Substitutions in a minibinder against an Smr domain-containing protein

The target was the Smr domain-containing protein of Caenorhabditis remanei.

Target sequence: MSSRKHRDQKNAGILRKCTGHDTLTVNEAYRENQRNVSKALKSLGHKTTESRGAHSQVYHCRPSHHENAHFLEMSKLHEKLKNASSSEVVQKIEMEMYEKGKKFNKSRSPPNRYDLHYLTVNAAVRYALEVVEKEKKEKKHKEILFVTGNGNRSVDGVAAIKNAILRDLGWLGYCTAIEDPSNPGVVLVKFK

Starting binder sequence: MSEFERIAQFLRENMARMPFDEVMEILYYLRRNFTEEGERAIIRELFREFVELYFERFERESQ

Folding the sequences together gives this model.
């Protein structure tokens, strides 16, 4: 394999890991940006999640200042949960996570895409149900994307948010929810 | 009244003023323990009613 082909394969691998985009999207962005990784990263940072689930592979990229602040806030709330003495305290903390998650998504995400993977399972379910109930009424989008993560946190938490979202949205009857075939960290929800 | 019917009736009477997590725990209990199709249909209807009611109330309070 020539040294250019090896470098291109390595660079494409880096782009896939850092952005979570699929191989076709990554290769196209890399080629369109003169095979420059930095330019391709900037270009891929502006693409919508409709190009296949951007968040399942984010752990090797430098997060934005806004994402760092959000991560720190959520980490503090997770620490408070570890020390919670009653179910009432747990519910209060999870409501705060839910509210902060909504604020983060309003400022960061496309209108049909919701990042849930910093939340507890309960907070994620509550938020997902609110989103689909609102969409049922407003009918602005044919589909919603939930970034749930692929269970990167632990063996006990493997796909816990994803599985809960798939299960509970399946109860509703007016939408379907499936794992995105090209990105297991994303749940795709379609409305009738 | 059966255990299922007692719990279902309790939810009908109380879920509008109960915490979200408490209602969900009860619905999950029912789903795990009652598998007859008539029971499953009731569980789904309670769930759908609760979700609609809860988020309608929540939306008003946030305006």
């Amino acid at each position: 394999m020539s040294s250019r082909k090896h470098r291109d394969q390595k660079n494409a691998g880096i782009l896939r890991k850092c952005t979570g985009h699929d191989t076709l999207t990554v290769n196209e962005a890399y080629r369109e940006n003169q095979r420059n990784v930095s330019k391709a990263l900037k270009s891929l940072g502006h693409k919508t999640t409709e190009s296949r689930g951007a968040h399942s592979q984010v752990y090797h990229c430098r997060p934005s200042h806004h994402e760092n602040a959000h991560f720190l806030e959520m980490s503090k709330l997770h620490e408070k949960l570890k020390n919670a003495s009653s179910s009432e305290v747990v519910q209060k903390i999870e409501m705060e996570m839910y509210e902060k998650g909504k604020k983060f998504n309003k400022s960061r995400s496309p209108p049909n895409r919701y990042d849930l993977h910093y939340l507890t399972v309960n907070a994620a379910v509550r938020y997902a149900l609110e989103v689909v109930e609102k969409e049922k009424k407003e009918k602005k989008h044919k589909e919603i994307l939930f970034v749930t993560g692929n269970g990167n946190r632990s063996v006990d938490g493997v796909a816990a948010i994803k599985n809960a979202i798939l299960r509970d949205l399946g109860w509703l009857g007016y939408c379907t929810a499936i794992e995105d075939p090209s990105n297991p960290g994303v749940v795709l929800v379609k409305f009738k | 009244m059966s255990e299922f019917e007692r719990i279902a009736q309790f939810l009908r009477e109380n879920m509008a003023r109960m915490p979200f997590d408490e209602v969900m725990e009860i619905l999950y209990y029912l789903r795990r323990n009652f598998t007859e199709e008539g029971e499953r249909a009731i569980i789904r209807e309670l769930f759908r009613e609760f979700v609609e009611l809860y988020f309608e109330r929540f939306e008003r309070e946030s305006q």

All structures and binding outcomes here were predicted by computation, and none was measured.

The first trial, F47W, came out behind the starting design in the prediction. On the binder's third helix, F47 had rested against target L129, W171 and L172. Tryptophan added a hydrogen bond to the backbone of target D168 but left L129, as did binder F55. The larger ring may have disturbed the fit around that leucine.

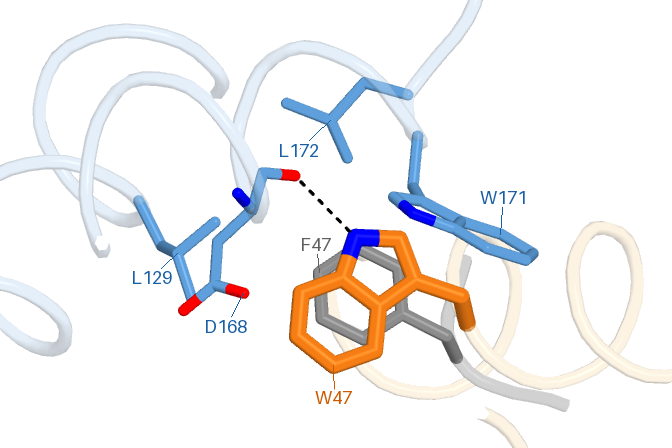
F47W beside target L129, D168, W171 and L172, with the old side chain gray, the new one orange and target residues blue. Each close-up shows one of several predicted models, with close polar atoms joined by dashes; the discussion ignores those that don't recur across predictions.

R31M, on the second helix, was favored by the calculation and became the running best. The arginine had touched target W171 but lay close to target R167, another positive charge. Methionine kept the tryptophan contact without the charge, which probably relieved repulsion. The binder also shifted, bringing its R40 against W171.

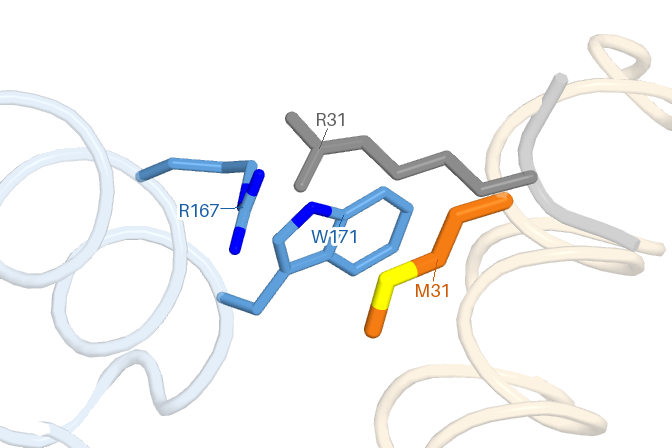
R31M with target R167 and W171.

M24W+F55W came out far behind the running best in the prediction. Binder M24 had only grazed target L129 and D168, while F55 had lain against target R126, L129 and E130. The variant could not be placed reliably, so crowding by either tryptophan remained a guess.

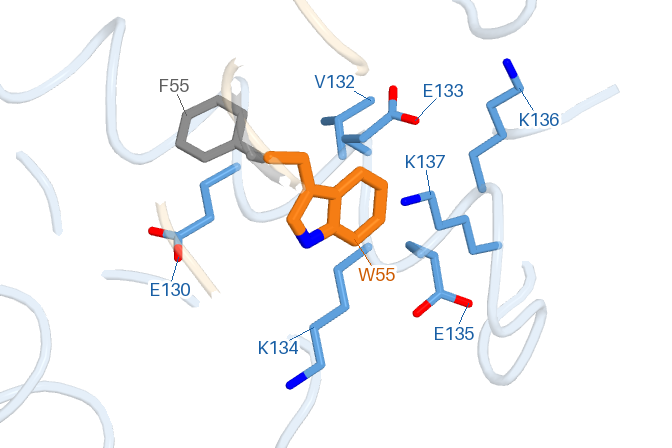
F55W near target E130, E133, K134 and K137.

The calculation strongly disfavored F20L+E52F. The pair removed a like-charge approach between binder E52 and target E133, but also the F20 ring that met target R126 and L129. With no dependable model of the complex, the effects could not be separated.

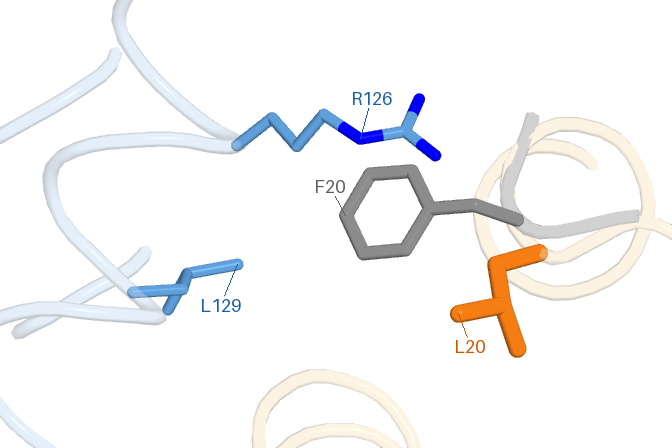
F20L with target R126 and L129.

F20W+Y28Q, both on the second helix, fell far behind in the prediction. The binder sat differently, with W20 reaching target N122 and V125 instead of R126 and L129. Q28 touched target R167 and W171 but lacked the tyrosine's hydrogen bond to D168. Either substitution could have displaced the helix.

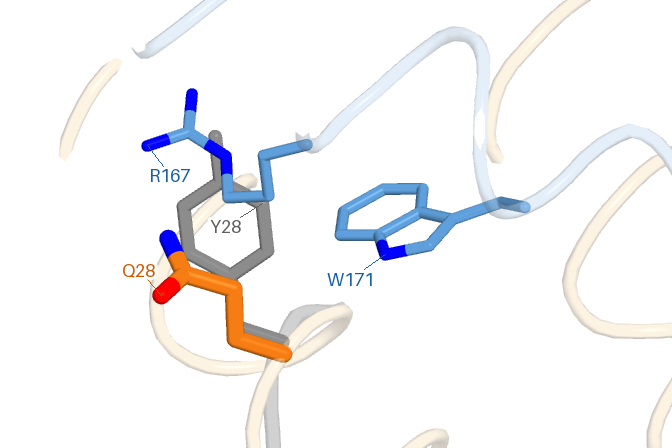
Y28Q with target R167 and W171.

R48Y+Y54A was heavily disfavored by the calculation. Binder R48 had hydrogen-bonded to the backbone of target L172, and Y54 to target R126. Alanine was presumably too short to reach that arginine, but no trustworthy arrangement emerged to confirm it.

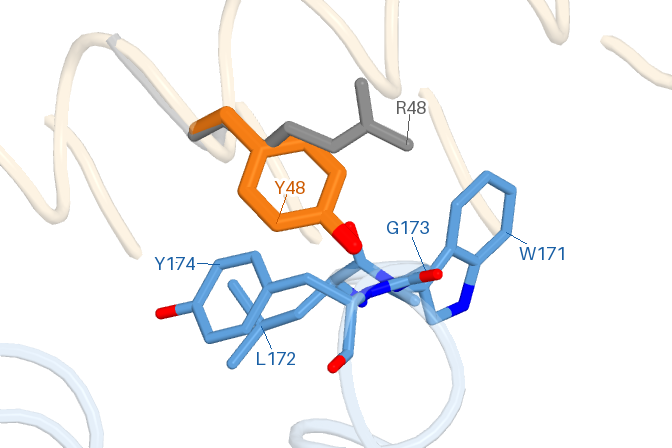
R48Y beside target W171, L172, G173 and Y174.

The prediction put M24F+F58L far behind. The pair placed a rigid ring at the marginal position 24 and removed the one that met target Y98. The binder's placement was uncertain, leaving no contacts to explain the loss.

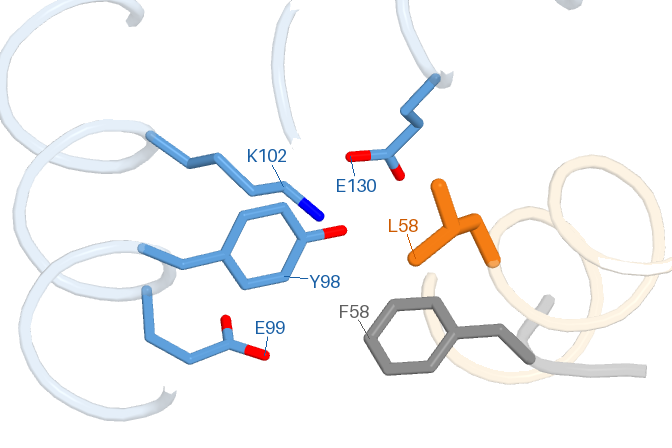
F58L near target Y98, K102 and E130.

R44W+V51F was strongly disfavored by the calculation. Binder R44 had leaned on target W171 and hydrogen-bonded to its backbone, while V51 had fitted against target L129 and E133. Large rings may have suited one or both sites poorly, though the complex was too uncertain to tell.

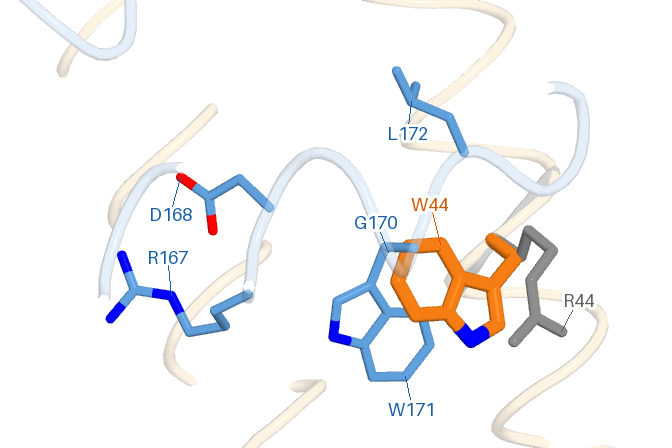
R44W near target R167, D168, W171 and L172.

Y28G+F58L also came out far behind in the prediction, without a reliable binding mode. Glycine, which tends to destabilize helices, removed the side chain that met target R167 and D168. Leucine again replaced the ring beside target Y98, but was never tested alone.

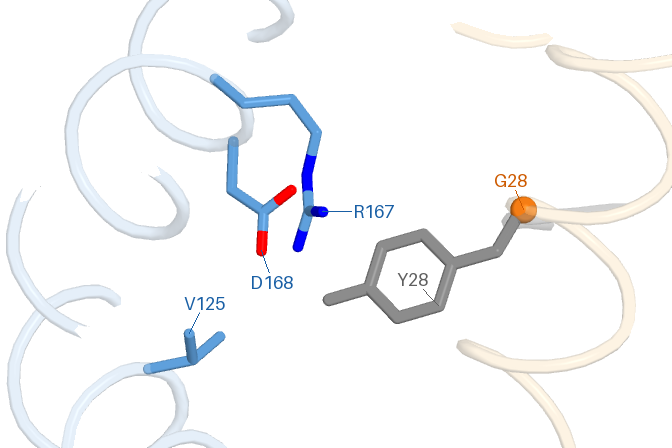
Y28G with target V125, R167 and D168.

R48E+E56D came out ahead in the prediction and joined R31M in the running best. As the binder shifted, position 48 traded a backbone hydrogen bond at target L172 for one at G173 and gained contact with Y174. Binder D56 formed a salt bridge with target K137, which the longer glutamate had only brushed. Either new interaction might have supplied the gain.

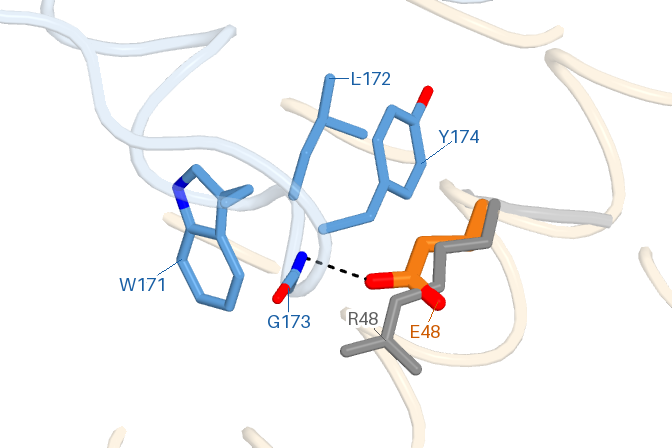
R48E beside target W171, L172, G173 and Y174.

M31A was sharply disfavored by the calculation. Alanine still touched target W171, but binder R44 lost its hydrogen bond to that residue's backbone. Removing the charge at position 31 therefore seemed insufficient, and methionine's longer nonpolar chain probably mattered too.

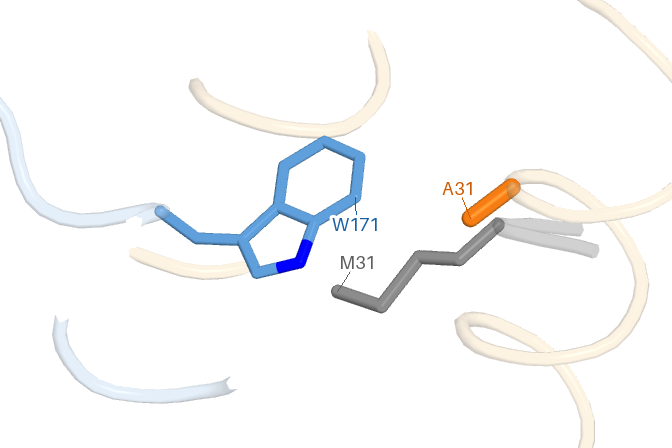
M31A with target W171.

E52D+F55H finished far behind in the prediction. In a shifted complex, binder D52 gained a salt bridge to target K137 but stayed near the negative E133. H55 touched target E130 and E133, giving up R126 and L129. That lost packing may have outweighed the new bridge.

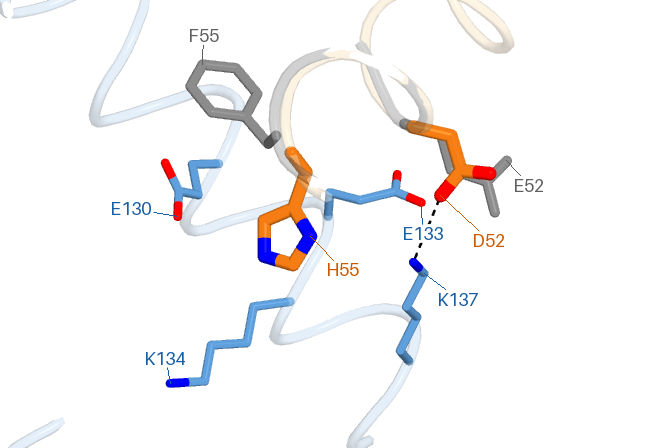
E52D+F55H with target E130, E133, K134 and K137.

On its own, F55R was strongly disfavored by the calculation. Arginine could in principle have paired with target E130 or E133, yet no credible complex resulted. The site seemed to need phenylalanine's nonpolar ring against target L129 more than a complementary charge.

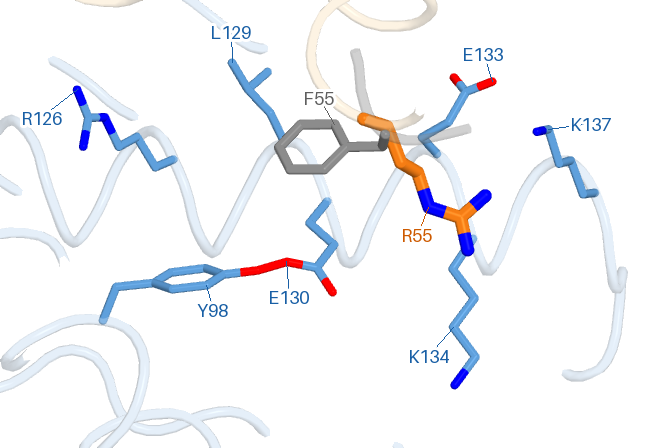
F55R near target R126, L129, E130 and E133.

Y28E+E48M landed far behind in the prediction, with the binder's position unresolved. Glutamate at 28 would have put a negative charge near target D168, and methionine could not have reproduced a carboxylate's hydrogen bond to the backbone of target G173. Both were plausible costs.

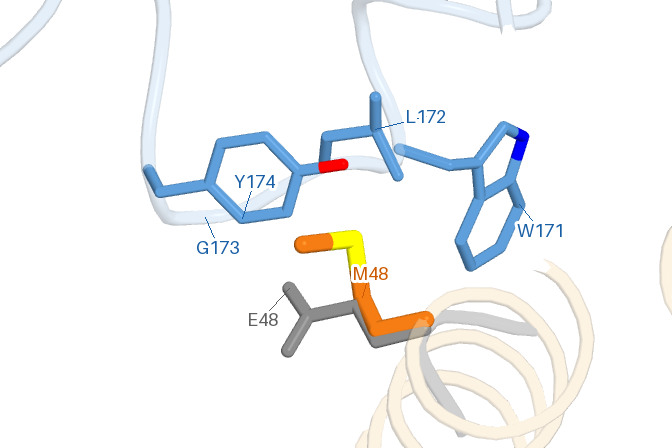
E48M beside target L172, G173 and Y174.

The calculation disfavored E48R+F55Y. The restored binder arginine regained its hydrogen bond to the backbone of target L172. Y55 left target R126 and L129 and lay against E130, E133, K134 and K137, perhaps because its hydroxyl preferred polar surroundings.

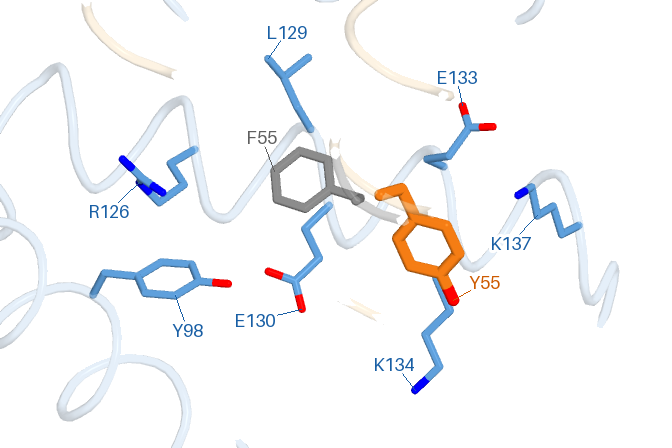
F55Y, made alongside E48R, near target R126, L129, E133 and K137.

F55Y alone came out far behind the running best in the prediction. The binder shifted, and the tyrosine again abandoned target R126 and L129 for the same charged patch, tying the loss to one added hydroxyl. The milder setback with E48R present also suggested that glutamate at 48 was not preferable to arginine in every background.

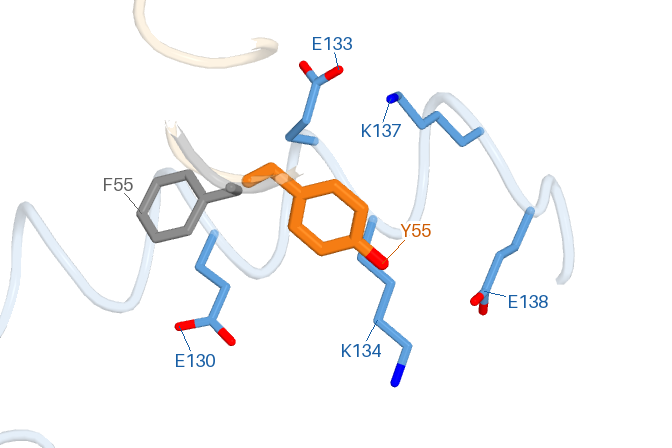
F55Y with target E130, E133, K134 and K137.

F20L+V51T was heavily disfavored by the calculation. Both original binder residues had touched target L129, so a smaller side chain at 20 and a more polar one at 51 may have weakened its nonpolar cover. No reliable structure was available to check this.

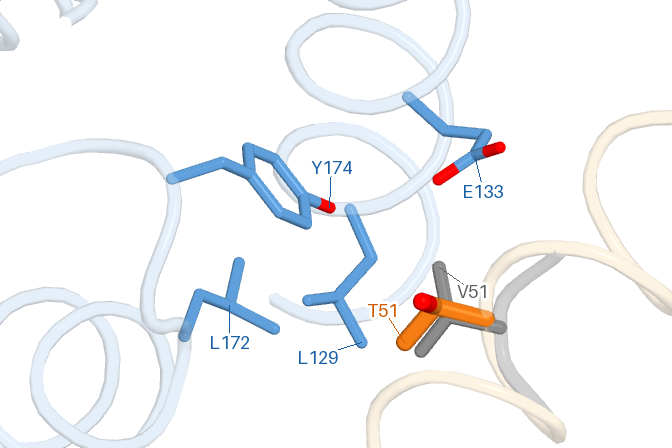
V51T near target L129, E133 and L172.

Y54F+F58Q came out ahead in the prediction, and both substitutions were kept. Binder F54 lay against target R126 in place of the tyrosine's hydrogen bond. Where F58 had only rested on target Y98, glutamine hydrogen-bonded to Y98, R126 and E130. This network may have more than repaid a lost salt bridge between binder D21 and target R126, although neither substitution was tested alone.

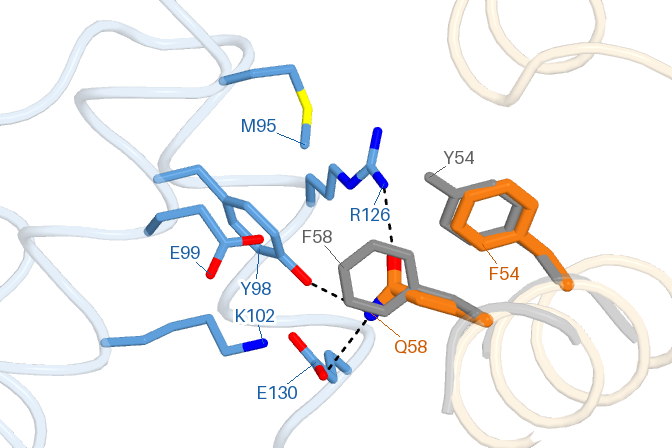
Y54F+F58Q with target Y98, R126 and E130.

The best design overall carried R31M+R48E+Y54F+E56D+F58Q. It came out far ahead of the start in the prediction, and its interface was modelled with confidence.

Final binder sequence: MSEFERIAQFLRENMARMPFDEVMEILYYLMRNFTEEGERAIIRELFEEFVELFFDRQERESQ

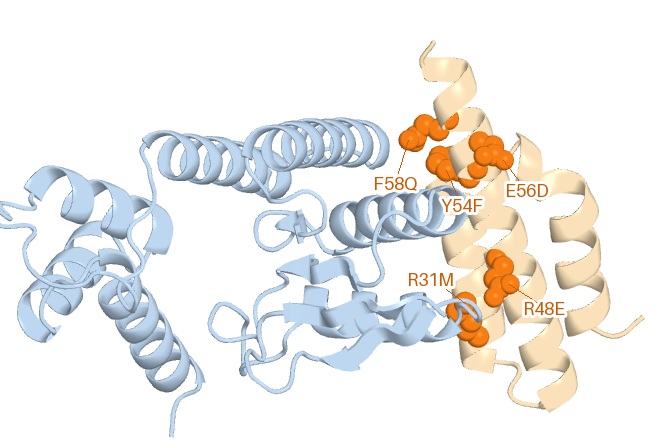
The final complex, with the target pale blue, the binder pale orange and side chains that differ from the start as orange spheres.

Against this target, the predictions favored nonpolar cover for L129, supplied by binder F20, F47, V51 and F55. The evidence was clearest at 55, where phenylalanine beat tyrosine and arginine in single substitutions, and at 47, where it beat tryptophan. Beside target W171, they favored a long, uncharged side chain at binder position 31, with R40, I43 and R44 also touching that ring. Support for keeping binder F20, R44, V51 and Y28, with its hydrogen bond to target D168, came only from paired substitutions.

Around that core, the predictions favored two binder pairs: E48 at the target's G173 loop together with D56 facing target K137, and F54 against target R126 together with Q58 bonding to target Y98, R126 and E130. They argued against a positive charge or a very short side chain at 31, polar groups at 55, and added aromatic bulk, since every trial that introduced a tryptophan came out behind.